# Mutations in a nanobody against a Natrialbaceae DUF7344 domain-containing protein

Target, the DUF7344 domain-containing protein (possibly a single domain of it): MVVWSTVEALVAIVAAVDETVVHALHSAGALAHTARRRALSILLEREPVGRERLAALLAADEAVPHDDAERIELTLHHEHLPRLEAELFVEYDHRSGDVVLWKEPDAVRESLESV

Starting nanobody and first reference, numbered sequentially along the chain: QVQLVESGGGLVQAGGSLRLSCAASGNILDTNRFGWYRQTPGSQRELVATILNIEETDAGNTNYVDSVKGRFTISGDNAKNTVYLQMSSLKPEDTAVYYCNLKLLDRVEELTYNYWGQGTQVTVSS

Here is the predicted structure of the unmutated complex.
């Protein structure tokens, strides 16, 4: 009886944690790459930031692995900005290259602190 | 200085429709972002829909949170500096205060000026 009660309790806990874990995994996945975290930190201080300028700032950032700005810009365009946009962190205008925050700044700070 | 005036909120039965309007007064820049946010008590404001520059009507200029896709449509009227949120197939879960947001982008200073309306209540009853 205790074994069956324990299993039912664990299933309920896992179900509730599972939904929370899915949300945390989506946010953690969006924030798993240092360049994406640093891009959000830049946007908390200044926005809009153009894709080319954001790449230059990341290339100069000592926390980001050394790479040239042109390669970082391509990776921003094809991977990082789309991933941040999918989780509603940023709005990325492909035409102008402008990037702005969608989430409230406090929500972004909270997400960065939990990684 | 920009002011936003929202209108069109109210009480509606589930399955019904409402159209929100947000008129901007003052000088808006060519590069602007209108958005609709909503908030329930005790929660953070949630993005609902955005439109990139109301002068462009391309479908690629709009974005929606998943929970409203297919039900809500954001559109603009550049001549009136006005953005709309057409809400259809309303659910009780859509009950919230809806806020209009306007972002004016200054690329030189890297500053975004955010303007918010006072909010309009939308209540969806079963």
């Amino acid at each position: 009886m205790v074994v069956w009660s324990t299993v039912e309790a664990l299933v309920a806990i896992v179900a509730a944690v599972d939904e929370t874990v899915v949300h945390a995994l989506h946010s953690a996945g969006a924030l798993a790459h240092t360049a994406r975290r640093r891009a959000l930190s830049i946007l908390l201080e200044r926005e809009p930031v153009g894709r080319e300028r954001l790449a230059a700032l990341l290339a100069a950032d000592e926390a980001v692995p050394h790479d040239d700005a042109e390669r970082i810009e391509l990776t921003l365009h094809h991977e990082h900005l789309p991933r941040l946009e999918a989780e509603l962190f940023v709005e990325y205008d492909h035409r102008s290259g402008d990037v702005v925050l969608w989430k409230e700044p406090d929500a972004v700070r909270e997400s960065l602190e939990s990684v | 200085q920009v002011q936003l005036v929202e209108s069109g909120g109210g009480l509606v039965q589930a399955g019904g429709s409402l159209r929100l309007s947000c008129a901007a007064s003052g000088n808006i820049l060519d590069t602007n972002r209108f958005g609709w946010y909503r908030q329930t008590p005790g929660s953070q404001r949630e993005l609902v829909a955005t439109i990139l520059n109301i002068e462009e009507t391309d479908a690629g200029n709009t974005n929606y949170v998943d929970s409203v896709k297919g039900r809500f449509t954001i559109s603009g009227d550049n001549a009136k500096n006005t953005v709309y949120l057409q809400m259809s197939s309303l659910k009780p879960e859509d009950t919230a205060v809806y806020y209009c947001n306007l972002k004016l982008l200054d690329r030189v200073e890297e500053l975004t000026y955010n303007y918010w309306g006072q909010g309009t209540q939308v209540t969806v009853s079963s």

All structures were computed, and every binding outcome was inferred from them rather than measured.

## Thr31→Leu + Leu105→Phe + Leu111→Lys

The Thr31→Leu + Leu105→Phe + Leu111→Lys mutant showed enhanced predicted binding and became the reference. In CDR1, Thr31 had only grazed target Asp98, whereas Leu31 packed against it and Pro48. In CDR3, Phe105 retained leucine's contacts with target Pro48 and Val100 and also reached Glu47. Lys111 kept a backbone hydrogen bond to target Glu47. Better coverage around target Pro48 may have outweighed packing lost by binder Arg107 and Thr112, but no mutation was isolated.

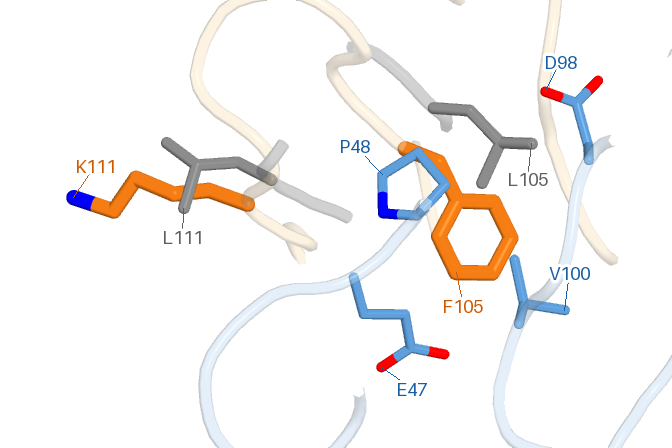
Leu105→Phe + Leu111→Lys near target Glu47, Pro48, Asp98 and Val100, with old side chains gray, new ones orange and target residues blue. These views use one predicted model apiece and draw its polar contacts as dashes; the discussion ignores those that don't recur across predictions.

## Asn114→Asp

Asn114→Asp did essentially nothing to predicted binding, and the reference was retained. Neither side chain at this CDR3 position made steady contact with the target, which probably explains why the added charge was tolerated.

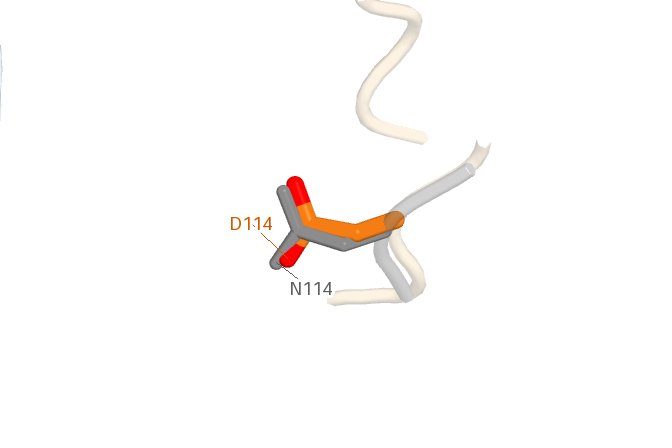
Asn114→Asp, with no target residue close enough to draw.

## Leu31→Arg + Arg33→Asn + Phe105→Gly

With Leu31→Arg + Arg33→Asn + Phe105→Gly, binding was expected to be far poorer than the reference's. The candidate could not be placed reliably on the target. The mutations removed the hydrophobic side chains around target Pro48 and the charge that paired binder Arg33 with target Glu91, and either loss could have contributed.

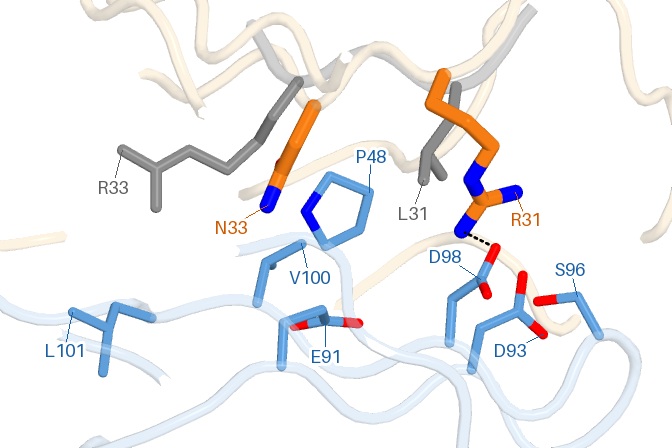
Leu31→Arg + Arg33→Asn near target Pro48, Glu91, Asp98 and Leu101.

## Phe105→Val

Between Phe105→Val and the reference, the predicted advantage lay heavily with the reference. This mutation alone left no dependable model of the complex. Valine is hydrophobic, but probably too short to span target Pro48 and Val100 as both leucine and phenylalanine had.

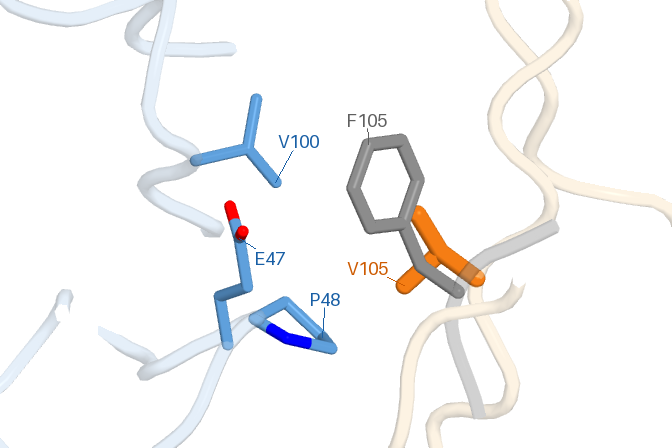
Phe105→Val beside target Glu47, Pro48 and Val100.

## Thr112→Ser

The Thr112→Ser mutant had enhanced modelled binding and became the reference. In CDR3, Thr112 had hydrogen-bonded to the backbone of target Glu47; Ser112 both hydrogen-bonded to that residue and packed against it. Binder Lys103 gained a salt bridge to the same glutamate, and binder Arg107 gained packing against target Pro48. Removing threonine's methyl group may have let the loop settle more closely.

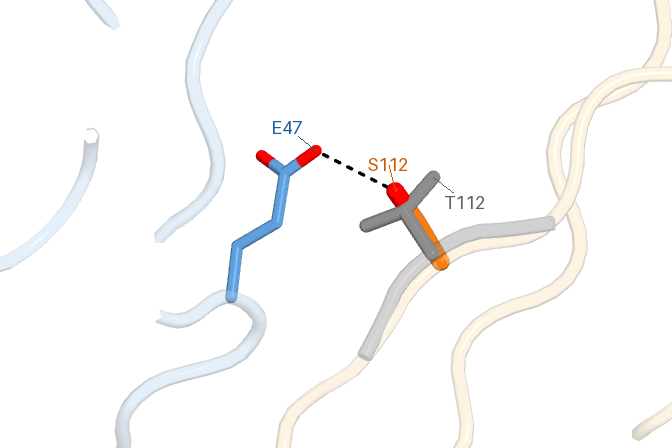
Thr112→Ser beside target Glu47.

## Leu31→Asn + Arg33→Lys + Thr57→Asn

Leu31→Asn + Arg33→Lys + Thr57→Asn sharply reduced predicted binding relative to the reference. Polar Asn31 gave up leucine's packing against target Pro48 and Asp98, and binder Arg107 also lost its packing against that proline. Lys33 still paired with target Glu91, while CDR2 position 57 remained without steady contact. Uncovering the proline was a plausible cause, although the mutations were not separated.

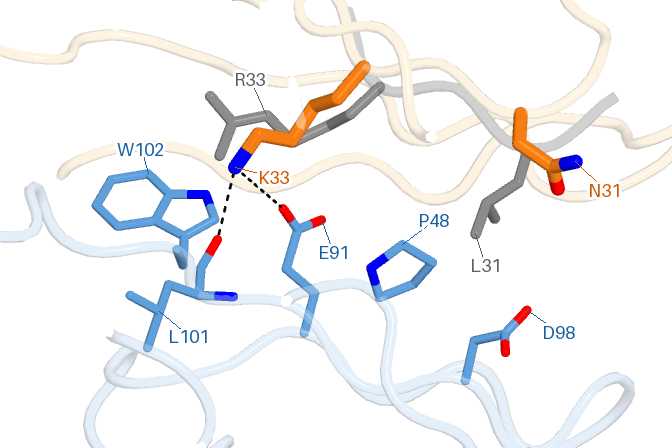
Leu31→Asn + Arg33→Lys near target Pro48, Glu91, Asp98 and Leu101.

## Arg33→Leu + Glu55→Asp + Lys103→Arg

With Arg33→Leu + Glu55→Asp + Lys103→Arg, binding was predicted to be poorer than the reference's. Leu33 still lay against target Glu91 but could not form arginine's salt bridge. Arg103 kept the CDR3 bridge to target Glu47 and added a hydrogen bond to the target's Leu101 backbone. CDR2 position 55 stayed disengaged. Placing a nonpolar group beside a carboxylate may have cost more than a new bridge between binder Glu56 and target Arg95 returned.

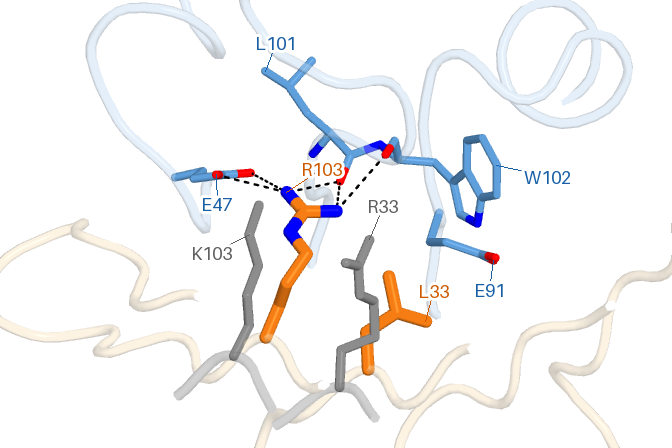
Arg33→Leu + Lys103→Arg near target Glu47, Glu91, Leu101 and Trp102.

## Leu52→Ile

Against Leu52→Ile, the reference held the computed advantage. In CDR2, Leu52 had lightly brushed target Glu91, Asp93 and Val100, whereas Ile52 packed against Glu91. Binder Asp58 gained a salt bridge to target Arg95, but binder Leu31 and Glu110 lost packing against target Asp98 and Arg53, respectively. The changed side-chain shape may have shifted the nanobody at the expense of these contacts.

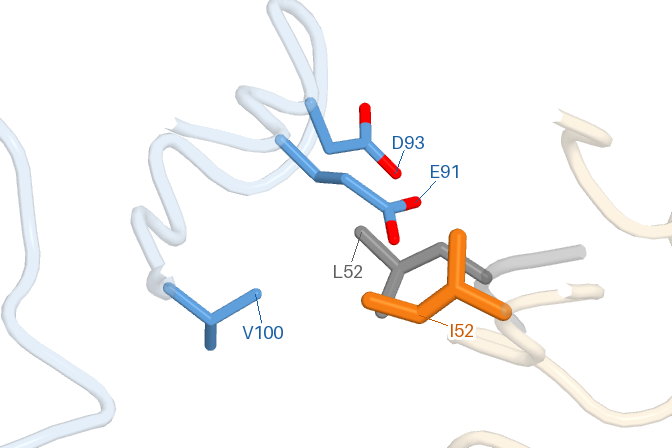
Leu52→Ile beside target Glu91, Asp93 and Val100.

## Arg107→Phe + Glu110→Trp

The Arg107→Phe + Glu110→Trp mutant had greatly diminished predicted binding, and its placement was uncertain. In the reference, these CDR3 residues formed salt bridges: Arg107 with target Asp98, and Glu110 with target Arg46 and Arg53. Neutral aromatic rings presumably could not replace that charge complementarity.

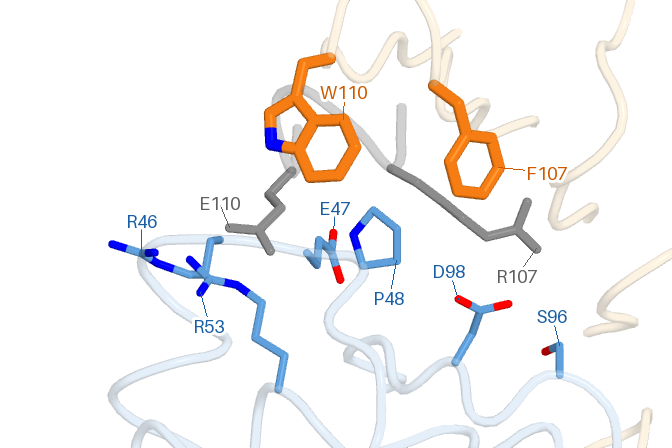
Arg107→Phe + Glu110→Trp laid onto the earlier design's pose, near target Arg46, Pro48, Arg53 and Asp98.

## Arg33→Lys + Asp106→Glu + Arg107→Val

Arg33→Lys + Asp106→Glu + Arg107→Val strongly reduced modelled binding relative to the reference. Val107 kept contact with target Pro48 but lost the bridge to target Asp98. Lys33 still paired with target Glu91, and binder position 106 remained marginal. Binder Glu110 also lost packing against target Arg53, and Ser112 its hydrogen bond to target Glu47. This suggested a loosened CDR3, without excluding a cost from Lys33.

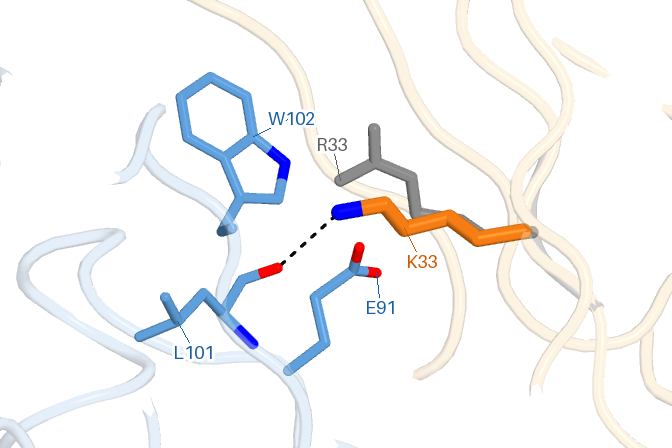
Arg33→Lys beside target Glu91, Leu101 and Trp102.

## Ile54→Ser + Glu56→Arg

With Ile54→Ser + Glu56→Arg, binding was expected to be better, and this candidate became the reference. Neither CDR2 position had made steady contact in the preceding reference. Arg56 now packed against target Ser96, while Ser54 skimmed target Ser96 and Asp98. Binder Thr57 and the Ala59 backbone engaged target Arg95, and binder Asn61 hydrogen-bonded to target Glu85. The pair appeared to seat CDR2 against this target loop.

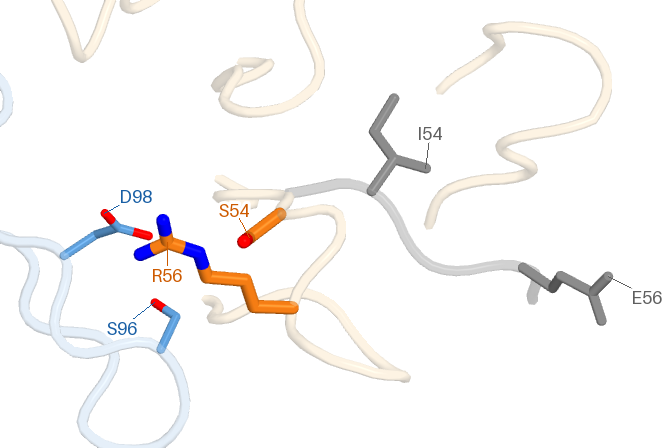
Ile54→Ser + Glu56→Arg near target Ser96 and Asp98, with the old binder laid onto the new pose.

## Arg107→Asn + Ser112→Leu

Compared with Arg107→Asn + Ser112→Leu, the reference had a large predicted advantage. Shorter, neutral Asn107 scarcely reached target Pro48 and Asp98, forfeiting the salt bridge. Leu112 packed against target Glu47 but lacked serine's hydrogen bond. Binder Thr57 and Ala59 also released target Arg95. These losses probably outweighed a new hydrogen bond from binder Ser54 to target Asp93.

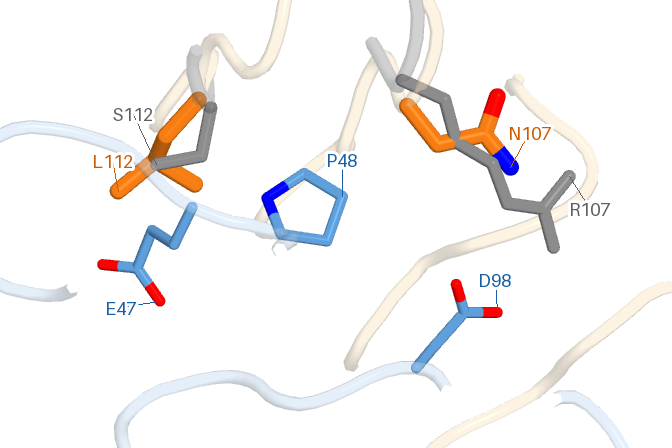
Arg107→Asn + Ser112→Leu near target Glu47, Pro48 and Asp98.

## Phe105→Trp + Ser112→Arg

The Phe105→Trp + Ser112→Arg mutant showed greatly diminished computed binding against the reference. Local contacts did not explain this: Trp105 kept phenylalanine's partners and hydrogen-bonded to target Glu47, while Arg112 exchanged serine's hydrogen bond for bridges to target Glu47 and Glu104. Elsewhere, binder Thr50 lost its hydrogen bonds to target Glu91 and Trp102, so the added bulk may have displaced other parts of the interface.

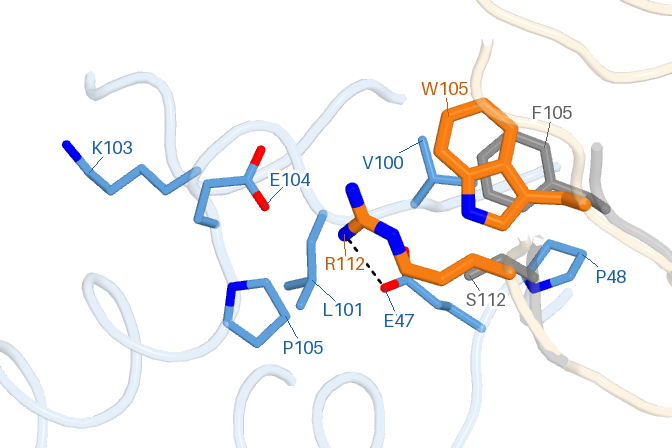
Phe105→Trp + Ser112→Arg near target Glu47, Pro48, Val100, Glu104 and Pro105.

## Arg107→Tyr

Arg107→Tyr reduced predicted binding relative to the reference. Tyrosine packed more broadly, against target Pro48, Val49 and Asp98, but replaced the salt bridge to Asp98 with a hydrogen bond. This isolated mutation suggested that charge pairing was worth more here than additional packing.

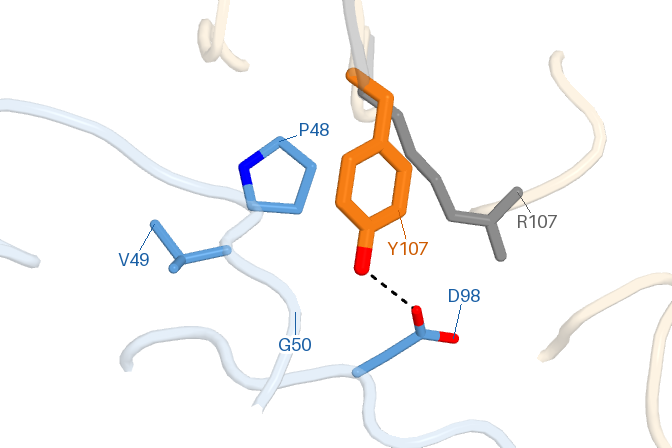
Arg107→Tyr beside target Pro48, Val49, Gly50 and Asp98.

## Arg33→Met + Thr57→Gly + Asp58→Tyr

With Arg33→Met + Thr57→Gly + Asp58→Tyr, binding was expected to be poorer than the reference's. Met33 lost the bridge to target Glu91, and Gly57 lost threonine's packing against target Arg95 and Ser96. Tyr58, unlike aspartate, packed against target Arg95, but apparently could not compensate. Binder Arg56 and Asn61 also lost contacts.

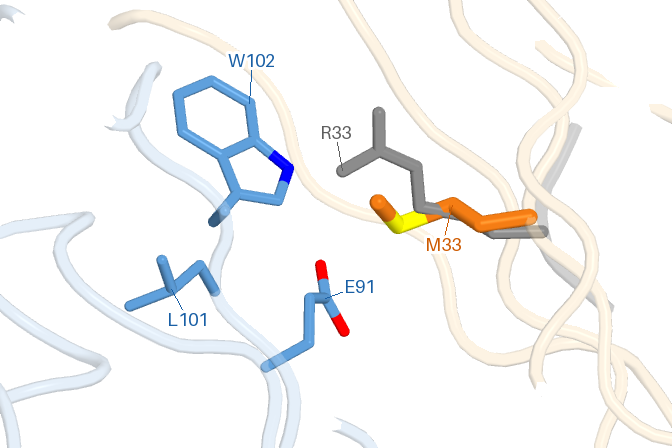
Arg33→Met beside target Glu91, Leu101 and Trp102.

## Leu52→Met + Arg107→Lys

Between Leu52→Met + Arg107→Lys and the reference, the prediction favored the reference. Direct contacts offered no explanation, since Met52 still packed against target Glu91 and Val100, and Lys107 kept arginine's interactions with target Pro48 and Asp98. The cost may have been indirect, as binder Arg56, Thr57 and Ala59 lost contacts with the target's Arg95–Ser96 segment.

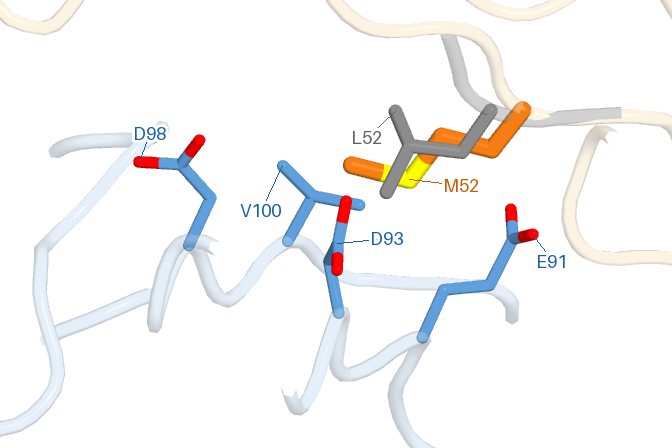
Leu52→Met beside target Glu91, Asp93, Asp98 and Val100.

## Leu52→Lys + Lys103→Arg + Asp106→Ser

The Leu52→Lys + Lys103→Arg + Asp106→Ser mutant had severely diminished predicted binding against the reference. Lys52 surrendered leucine's packing and formed no salt bridge with nearby target Glu91 or Asp93. Arg103 maintained the bridge to target Glu47, and Ser106 remained peripheral. Binder Leu31, Arg56 and Thr57 also lost packing, possibly because position 52 helped to seat the neighboring loops.

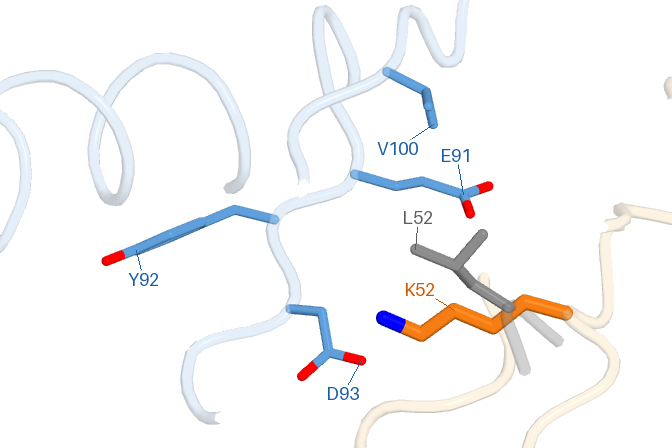
Leu52→Lys beside target Glu91, Tyr92, Asp93 and Val100.

## Final design and target preferences

The best design carried Thr31→Leu + Ile54→Ser + Glu56→Arg + Leu105→Phe + Leu111→Lys + Thr112→Ser. It was predicted to bind far better than the starting nanobody, with a confidently modelled interface.

Final sequence: QVQLVESGGGLVQAGGSLRLSCAASGNILDLNRFGWYRQTPGSQRELVATILNSERTDAGNTNYVDSVKGRFTISGDNAKNTVYLQMSSLKPEDTAVYYCNLKLFDRVEEKSYNYWGQGTQVTVSS

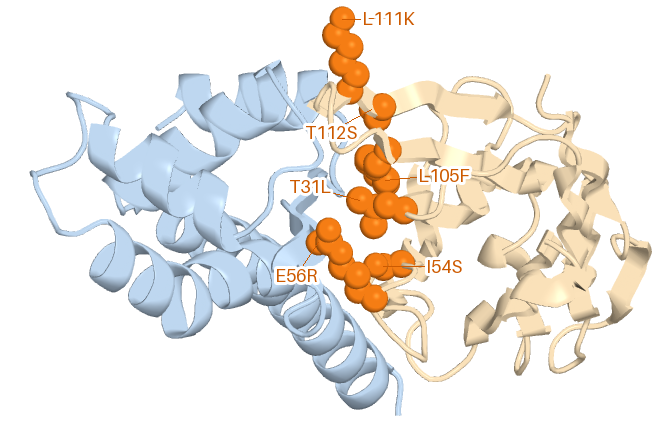
The final complex, with the target pale blue, the binder pale orange and side chains differing from the start as orange spheres.

The predictions favored hydrophobic cover of target Pro48 and Val100, supplied by binder Leu31 and Phe105, together with matched charges. Binder Arg33, Lys103 and Arg107 paired with target Glu91, Glu47 and Asp98, respectively, and binder Glu110 with target Arg46 and Arg53. At target Glu47, they favored small, polar Ser112 alongside backbone hydrogen bonds from binder positions 110 and 111.

In CDR2, the preferred arrangement kept Leu52 against target Glu91 and Val100, with Ser54 and Arg56 together accompanying closer contact with the target's Arg95–Ser96 segment. Binder Leu47, Thr50 and Val65 covered target Trp102, but were never varied.

Single mutations argued against valine at binder position 105, isoleucine at 52 and tyrosine at 107. Combined mutations argued, less specifically, against replacing Arg33 or Glu110, making position 31 polar, or enlarging positions 105 and 112 together. Overall, the predictions favored new contacts that left the established salt bridges and loop packing largely intact.